# Reshaping a Nanobody Interface on a DUF6953 Family Protein

The surface this nanobody covers on a bacterial DUF6953 family protein is mostly helical, with adjoining loops that include the N-terminus. It mixes aromatic and aliphatic side chains with amides and charged groups.

Target sequence: MTQTNQSVAQWLYNEIMEKGYVYQGSAVYEISKKFGDTFVYTNKNGNLAISEKVLGEFKKLKNNISEGSIEWDRSERAWRYKQ

Starting nanobody: EVQLVESGGGLVQPGGSLRLSCAASGFTYKDYWGIGWVRRAPGKGEELVAYILIVFGWTDYADSVKGRFTISADISKNTAYLQMNSLRVEDTAVYYCAKVKSLKLSDFYHWGQGTLVTVSS

Predicted structure:
């Protein structure tokens, strides 16, 4: 079976729900290492970033949380699960 | 903790059908995990045959079973199913379900005990 934007988004979601707090930089590195470079890109600032397609699927999961929320910590560039 | 129990294996003739069940406990909304079915034939390695992302019903299949096997889930019963149609002798294996964090086998957790499927004349 081949990884998809949906399966990589689900992995990111599971990481956040398990750990409670996940830095974007750490997540992008793990995605590149575990799943390959098709799910990441180098942005205009030269930094590795998660593909917009993966982030789009991730937003669907985040927006369907029945209990709590996943919030973006702008200053730390991280996701936080808040009950 | 998540616990998974497989059932529904047995002896069936080629061309027959079986439905496997994977009953889960300890599964919660904050653990939006997928469920995968893996089979191991005697003396052979592990093959991921089907996968479902339970919340959205996203599914995928190994090429060897596409068109013959269908994975589904009933969230109210906390159970995933593998409908196996047009069974062949080469489908003979012990079938395991597992909680799936990614499609890499190293990210499969809480493996069940397995259920034996034997396809023979």
């Amino acid at each position: 079976m081949t990884q998809t934007n949906q399966s990589v988004a689900q992995w990111l979601y599971n990481e956040i729900m398990e750990k409670g707090y996940v830095y974007q930089g750490s997540a992008v590195y793990e995605i590149s290492k575990k799943f390959g470079d098709t799910f990441v890109y180098t942005n205009k600032n030269g930094n590795l970033a998660i593909s917009e397609k993966v982030l789009g699927e991730f937003k669907k999961l985040k927006n369907n949380i029945s209990e709590g929320s996943i919030e973006w910590d702008r200053s730390e560039r991280a996701w936080r699960y808040k009950q | 903790e998540v616990q998974l129990v497989e059932s529904g294996g047995g002896l069936v003739q080629p061309g027959g059908s079986l439905r496997l069940s994977c009953a889960a406990s300890g599964f919660t909304y904050k653990d939006y995990w997928g469920i995968g079915w893996v089979r191991r034939a005697p003396g052979k390695g592990e093959e991921l045959v089907a996968y479902i992302l339970i919340v959205f019903g996203w599914t995928d299949y190994a090429d060897s079973v596409k068109g013959r096997f269908t994975i589904s889930a009933d969230i109210s019963k906390n159970t995933a199913y593998l409908q196996m149609n047009s069974l062949r002798v080469e489908d003979t294996a012990v079938y395991y379900c597992a909680k799936v964090k990614s499609l890499k086998l190293s990210d499969f957790y809480h493996w069940g005990q397995g259920t034996l499927v034997t396809v023979s004349s």

All structures here are computed, and variants are judged by predicted interface scores instead of measured affinities. Each is built on, and compared with, the best design so far, called the parent sequence. Numbering runs sequentially along each chain, without an antibody scheme, and swaps always refer to the binder.

## 1. Y29F

Y29F removes the hydroxyl from a CDR1 tyrosine resting against target S66. The score is essentially unchanged, and the parent sequence stays. The variant cannot be placed reliably, so the hydroxyl's role remains uncertain.

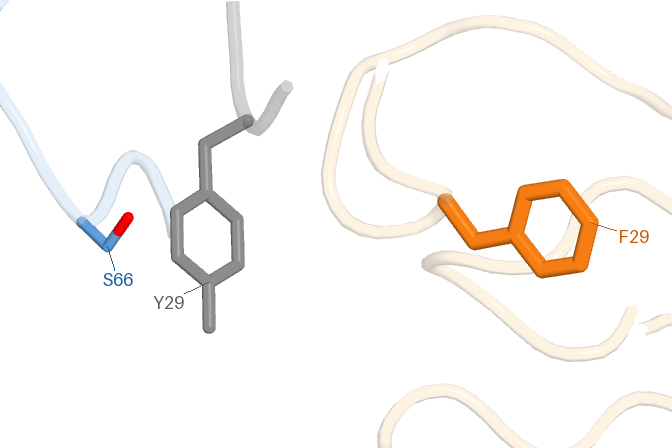
Y29F overlaid on the earlier pose, with the old side chain gray, the new one orange and target S66 blue. These views use one predicted model apiece and draw its polar contacts as dashes; only those that persist from model to model count as bonds in the text.

## 2. Y51D

In CDR2, Y51D replaces a ring lying against target M1. This variant is inferior by the score. Its pose is uncertain, but a short carboxylate is probably a poor partner for methionine.

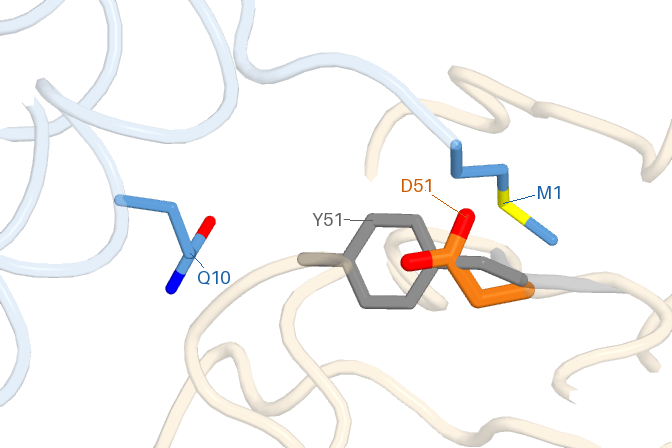
Y51D overlaid on the earlier pose, near target M1 and Q10.

## 3. K101V

K101V replaces a CDR3 lysine that contacts target W11 and forms salt bridges with target E15 and E18. The score rates it inferior. No dependable pose emerges, though losing the charge pairing is a likely cause.

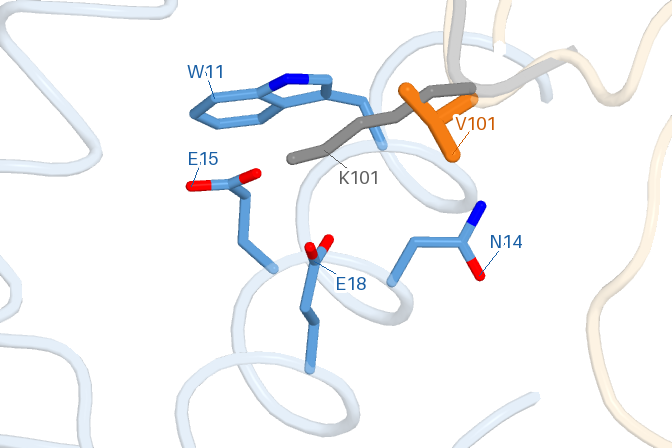
K101V with target W11, N14, E15 and E18.

## 4. W58I

W58I puts a smaller, branched hydrocarbon where a CDR2 tryptophan meets target Q6 and L61. The two designs score about level, so tryptophan stays. Where the isoleucine settles is unclear.

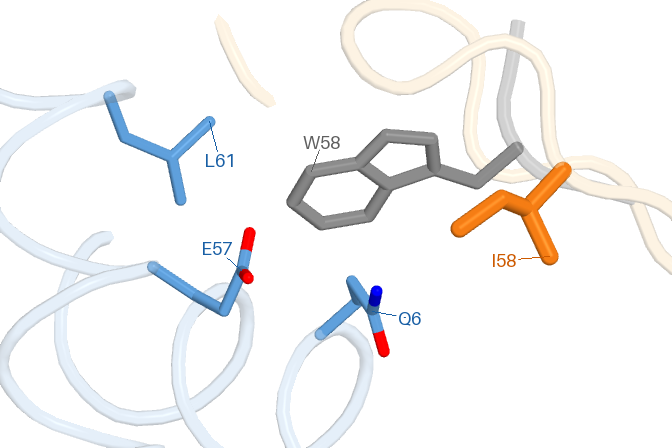
W58I beside target Q6, E57 and L61.

## 5. S102N

S102N enlarges a CDR3 serine nestled against target W11 and F35. The result is inferior by the score. The amide may crowd these rings, although the model is too uncertain to show it.

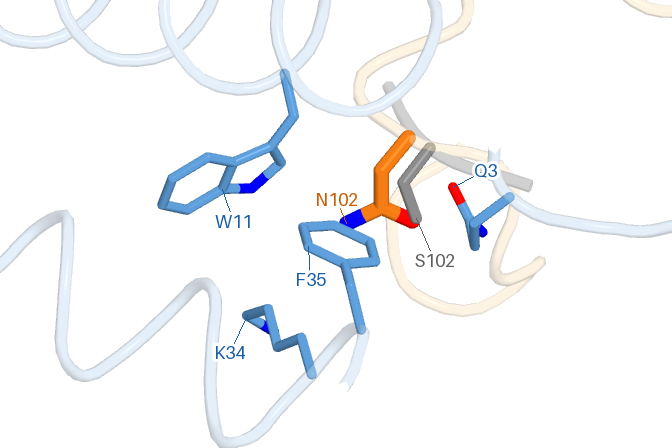
S102N near target W11, K34 and F35.

## 6. W33G/S102G/L103W

W33G/S102G/L103W alters CDR1 and CDR3. Binder W33 grazes target N14, the serine meets target W11 and F35, and the leucine meets target Q3 and S7. By the score, the combination is inferior. Its placement is unresolved, and no single swap can be blamed.

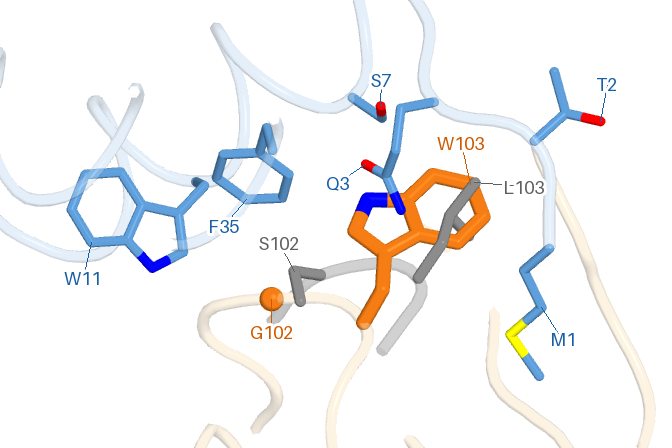
L103W and S102G with target Q3, S7, W11 and F35.

## 7. W33G

W33G alone removes the CDR1 indole that brushes target N14. It is superior by the score and becomes the parent sequence.

Glycine only skims target Q10, but binder D31 gains a backbone hydrogen bond to target Y13, and binder L53 reaches target Q6 and S7. Binder Y32, F56 and W58 lose contact with target Y13, N64 and Q6, respectively. Removing bulk probably lets the loops reseat.

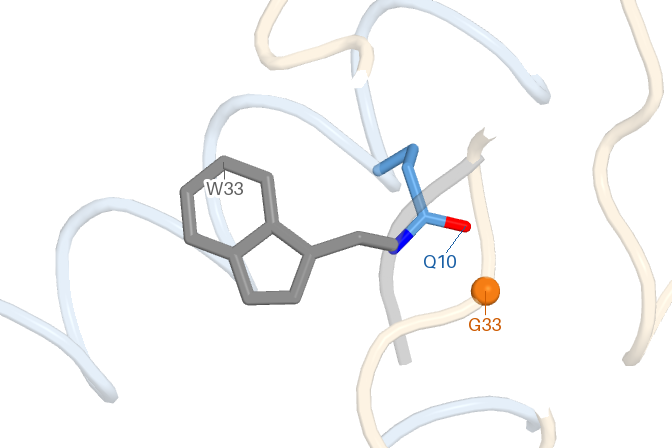
W33G near target Q10, with the old binder overlaid on the new pose.

## 8. F56R/S102M/Y109H

F56R/S102M/Y109H replaces a CDR2 phenylalanine touching target Q6, E57, K60 and L61, the serine beside target W11 and F35, and a CDR3 tyrosine hydrogen-bonded to target E18. The variant scores as far inferior. Its geometry is uncertain; repulsion from target K60 and crowding by methionine are both plausible.

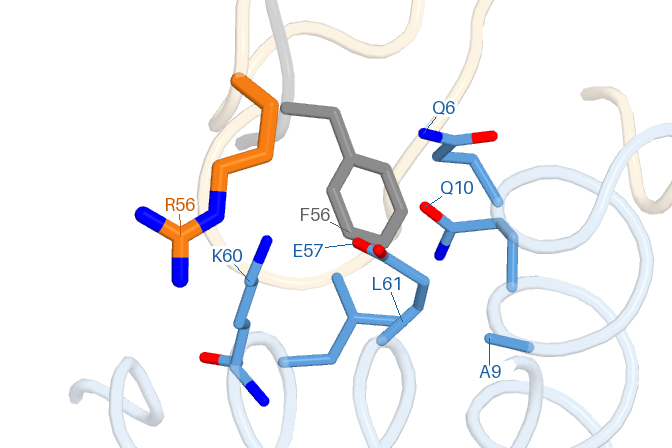
F56R overlaid on the earlier pose, near target Q6, E57, K60 and L61.

## 9. D31N/G34A

In CDR1, D31N/G34A neutralizes an aspartate hydrogen-bonded to target Y13 and S66 and enlarges a glycine with no consistent partner. The score ranks the pair inferior. Asparagine keeps those bonds and adds one to the target S66 backbone, alanine meets target Q10, and binder Y32 bonds to target N14. These gains leave the decline unexplained.

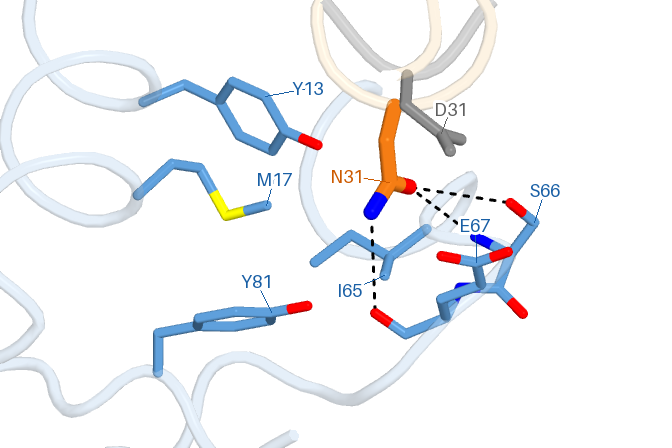
D31N near target Y13, I65 and S66.

## 10. W58T

W58T replaces the CDR2 tryptophan, which now lies against target T4. Far superior by the score, it is carried forward. Threonine hydrogen-bonds to target Q6. Isoleucine made little difference in an earlier background, suggesting that the hydroxyl matters beyond the reduction in size.

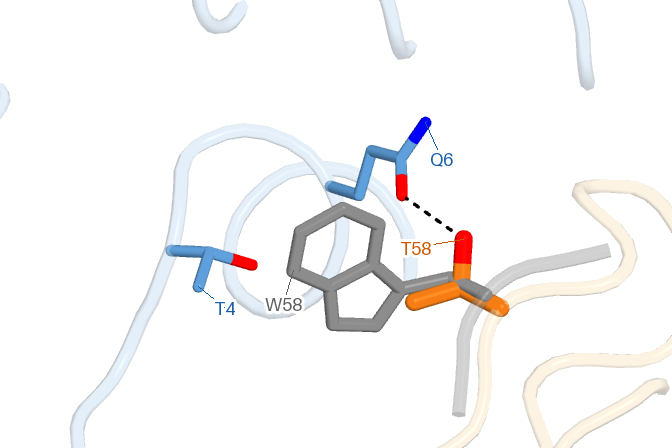
W58T with target T4 and Q6.

## 11. G33S/Y109H

G33S/Y109H changes the glycine skimming target Q10 and the tyrosine bonded to target E18. This pair proves inferior by the score. Serine hydrogen-bonds to target Q10, but histidine finds no lasting partner, binder D31 loses its bond to target Y13, and binder L53 leaves target Q10. The losses may outweigh the new bond.

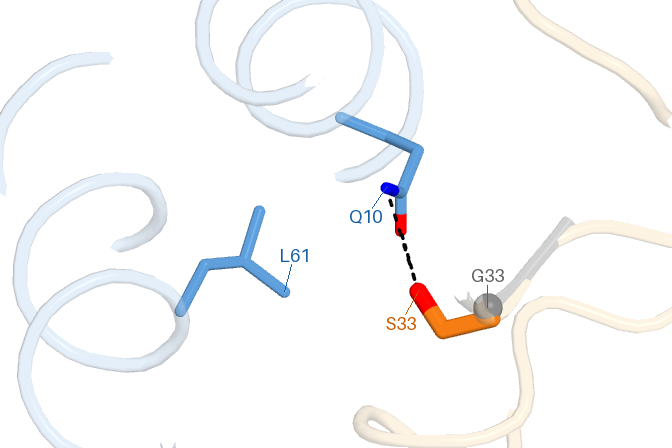
G33S beside target Q10 and L61.

## 12. G33V

G33V gives the same CDR1 glycine, beside target Q10, a branched side chain. It scores as inferior. Valine contacts target Q10, Y13 and L61, while binder L53 loses target Q10 and binder V100 loses its backbone bond to target N14. A side chain here seems to displace neighboring contacts.

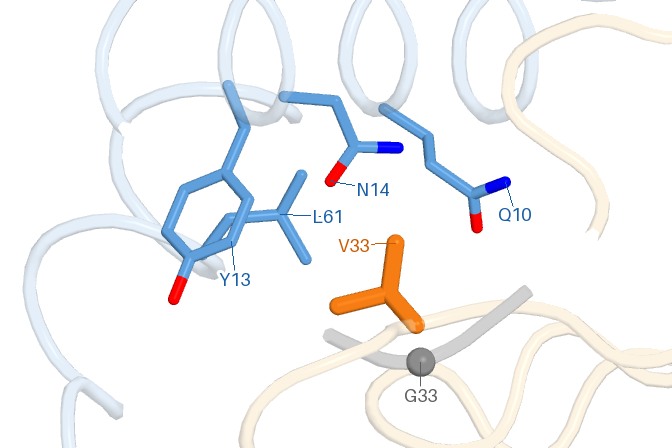
G33V among target Q10, Y13, N14 and L61.

## 13. S102R

S102R introduces a long cation where serine meets target W11 and F35. By the score it is far inferior. Arginine contacts target F35 and bonds to the backbone of target K34, but sits near that lysine's positive charge.

Binder L103 gains a backbone bond to target Q3, while binder L53, V100 and K101 lose contacts with target Q10, N14 and W11, respectively. Repulsion and crowding probably combine.

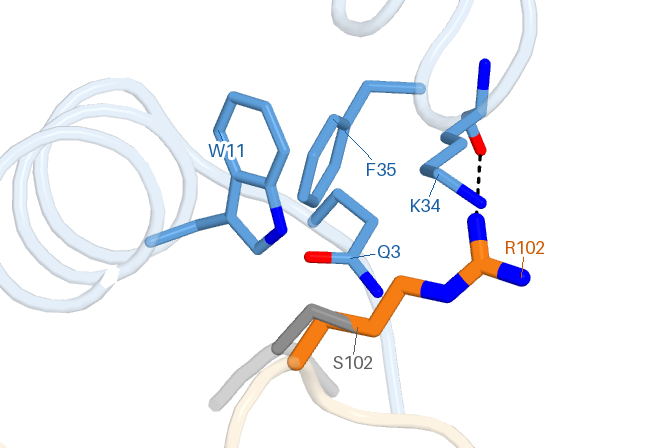
S102R with target W11, K34 and F35.

## 14. V55F/K104L

V55F/K104L changes a CDR2 valine against target L61 and N64, and a CDR3 lysine bonded to the backbone of target K34. The variant is superior by the score, and both swaps are kept.

Phenylalanine additionally reaches target K60, and leucine lies against target K34 and F35. Binder D31 loses its hydrogen bonds, and binder L53 leaves target Q10. Better packing or less positive charge near target K34 could explain the gain.

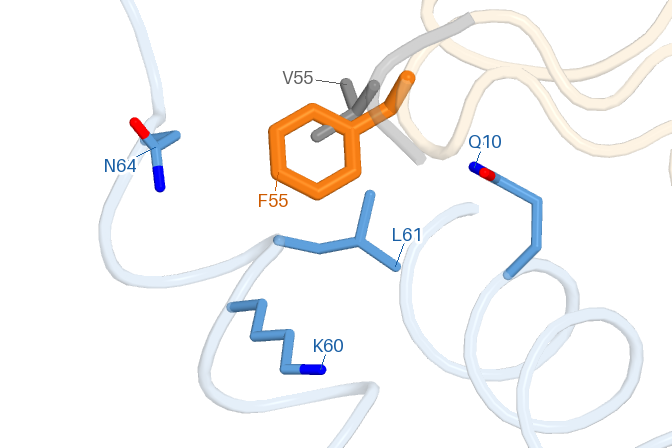
V55F near target K60, L61 and N64.

## 15. G34L/F55V/V100L

G34L/F55V/V100L spans all three CDRs. The glycine has no regular contact, the phenylalanine touches target K60, L61 and N64, and the valine grazes target N14. Scoring as superior, this becomes the parent sequence.

Binder L34 rests on target Q10, binder L100 makes a backbone bond to target N14, and the restored valine retains target L61 and N64. Binder D31 recovers its bonds. The ring at binder position 55 appears dispensable here, although individual contributions cannot be separated.

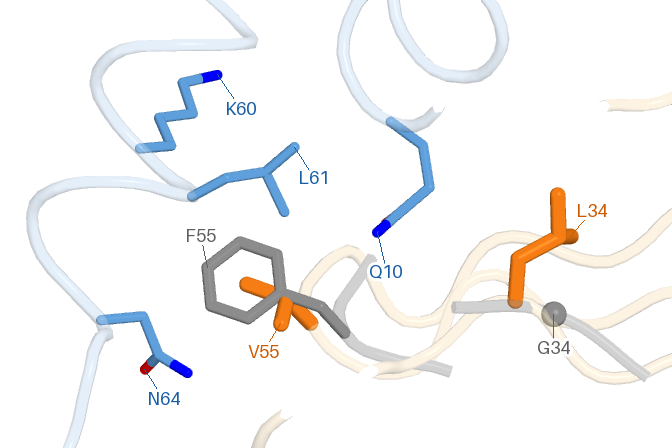
F55V and G34L with target Q10, K60, L61 and N64.

## 16. F56H/D107E/Y109K

F56H/D107E/Y109K alters the ring against target Q6, E57, K60 and L61, a CDR3 aspartate paired with target K34, and a now disengaged tyrosine. The score marks it inferior. Histidine bonds to the target E57 backbone but loses target K60, glutamate keeps the salt bridge and bonds to target W11, and lysine stays unpaired. Poorer ring packing is one possible cause.

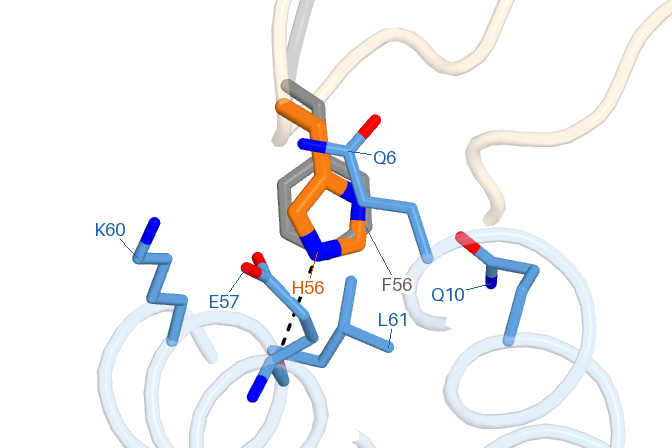
F56H among target Q6, E57, K60 and L61.

## 17. K30R

K30R exchanges cations in CDR1, where lysine only brushes target N64 and S66. The score hardly moves, and lysine is retained. Arginine remains equally peripheral, though binder L100 loses its bond to target N14.

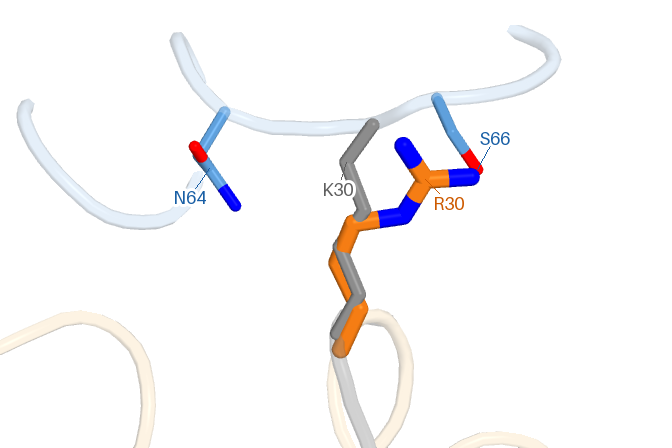
K30R near target N64 and S66.

## 18. V55I/L103G/L104I

V55I/L103G/L104I changes the valine on target L61 and N64, the leucine on target Q3 and S7, and the leucine on target K34 and F35. This combination is inferior by the score.

Both isoleucines keep their partners, while glycine offers only a backbone bond to target Q3. Binder K101 loses its links to target N14 and E15. New bonds from binder K99 and Y109 to the target's glutamates apparently fail to compensate.

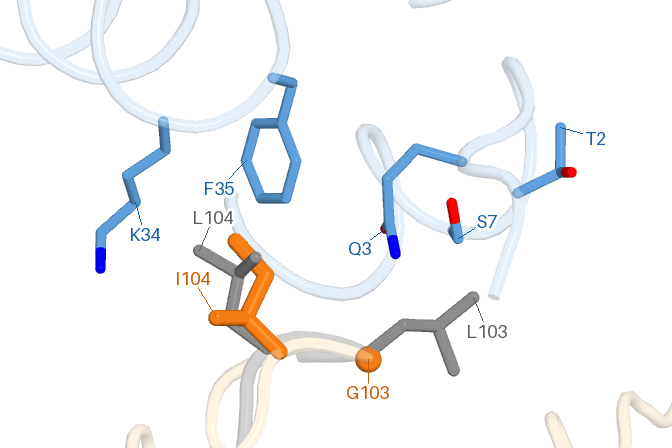
L104I and L103G with target Q3, S7, K34 and F35.

## 19. Y29L/K30R

In CDR1, Y29L/K30R replaces a tyrosine now lacking stable contacts and the lysine brushing target N64 and S66. The score is comparable, so the parent sequence stands. Leucine finds no partner and arginine makes only glancing contacts, consistent with positions at the rim.

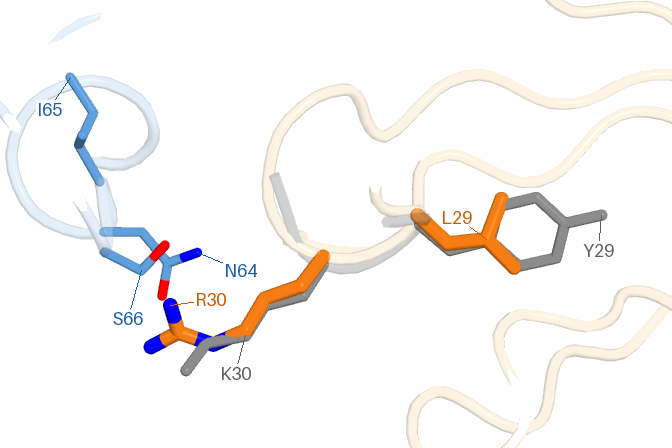
K30R and Y29L near target N64, I65 and S66.

## The resulting design

Variant 15 is the best overall, far superior to the start by the score, with a confidently predicted interface. It carries W33G/G34L/W58T/V100L/K104L.

Final sequence: EVQLVESGGGLVQPGGSLRLSCAASGFTYKDYGLIGWVRRAPGKGEELVAYILIVFGTTDYADSVKGRFTISADISKNTAYLQMNSLRVEDTAVYYCAKLKSLLLSDFYHWGQGTLVTVSS

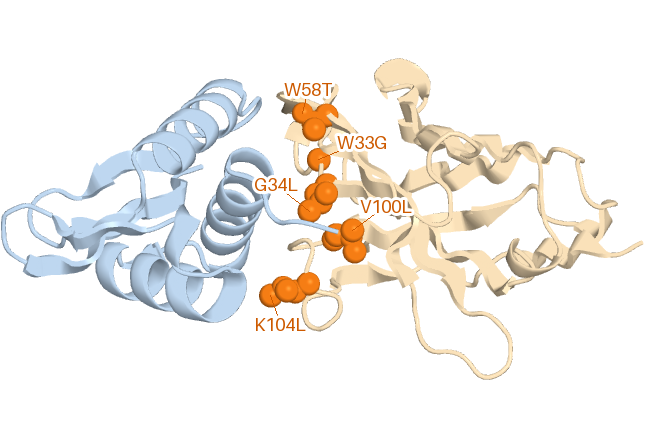
The final complex, with the target pale blue, the binder pale orange and side chains differing from the start as orange spheres.

## What the target asks of a binder

In CDR3, the predictions favor lysine at 101 to pair with target E15 and E18, a small serine at 102 against target W11 and F35, and leucines at 103 and 104. An acid at 107 complements target K34.

In CDR2, they favor tyrosine at 51 against target M1, nonpolar residues at 53, 55 and 56 along the helices, and threonine at 58 to bond with target Q6. In CDR1, glycine is preferred at 33, while 29 and 30 tolerate the swaps tried. Support for leucine at binder positions 34, 100, 103 and 104, and phenylalanine at 56, comes only from combined swaps.

The predictions disfavor a side chain at binder position 33, aspartate at 51, loss of the lysine at 101, and bulk at 102, especially when it brings positive charge near target K34.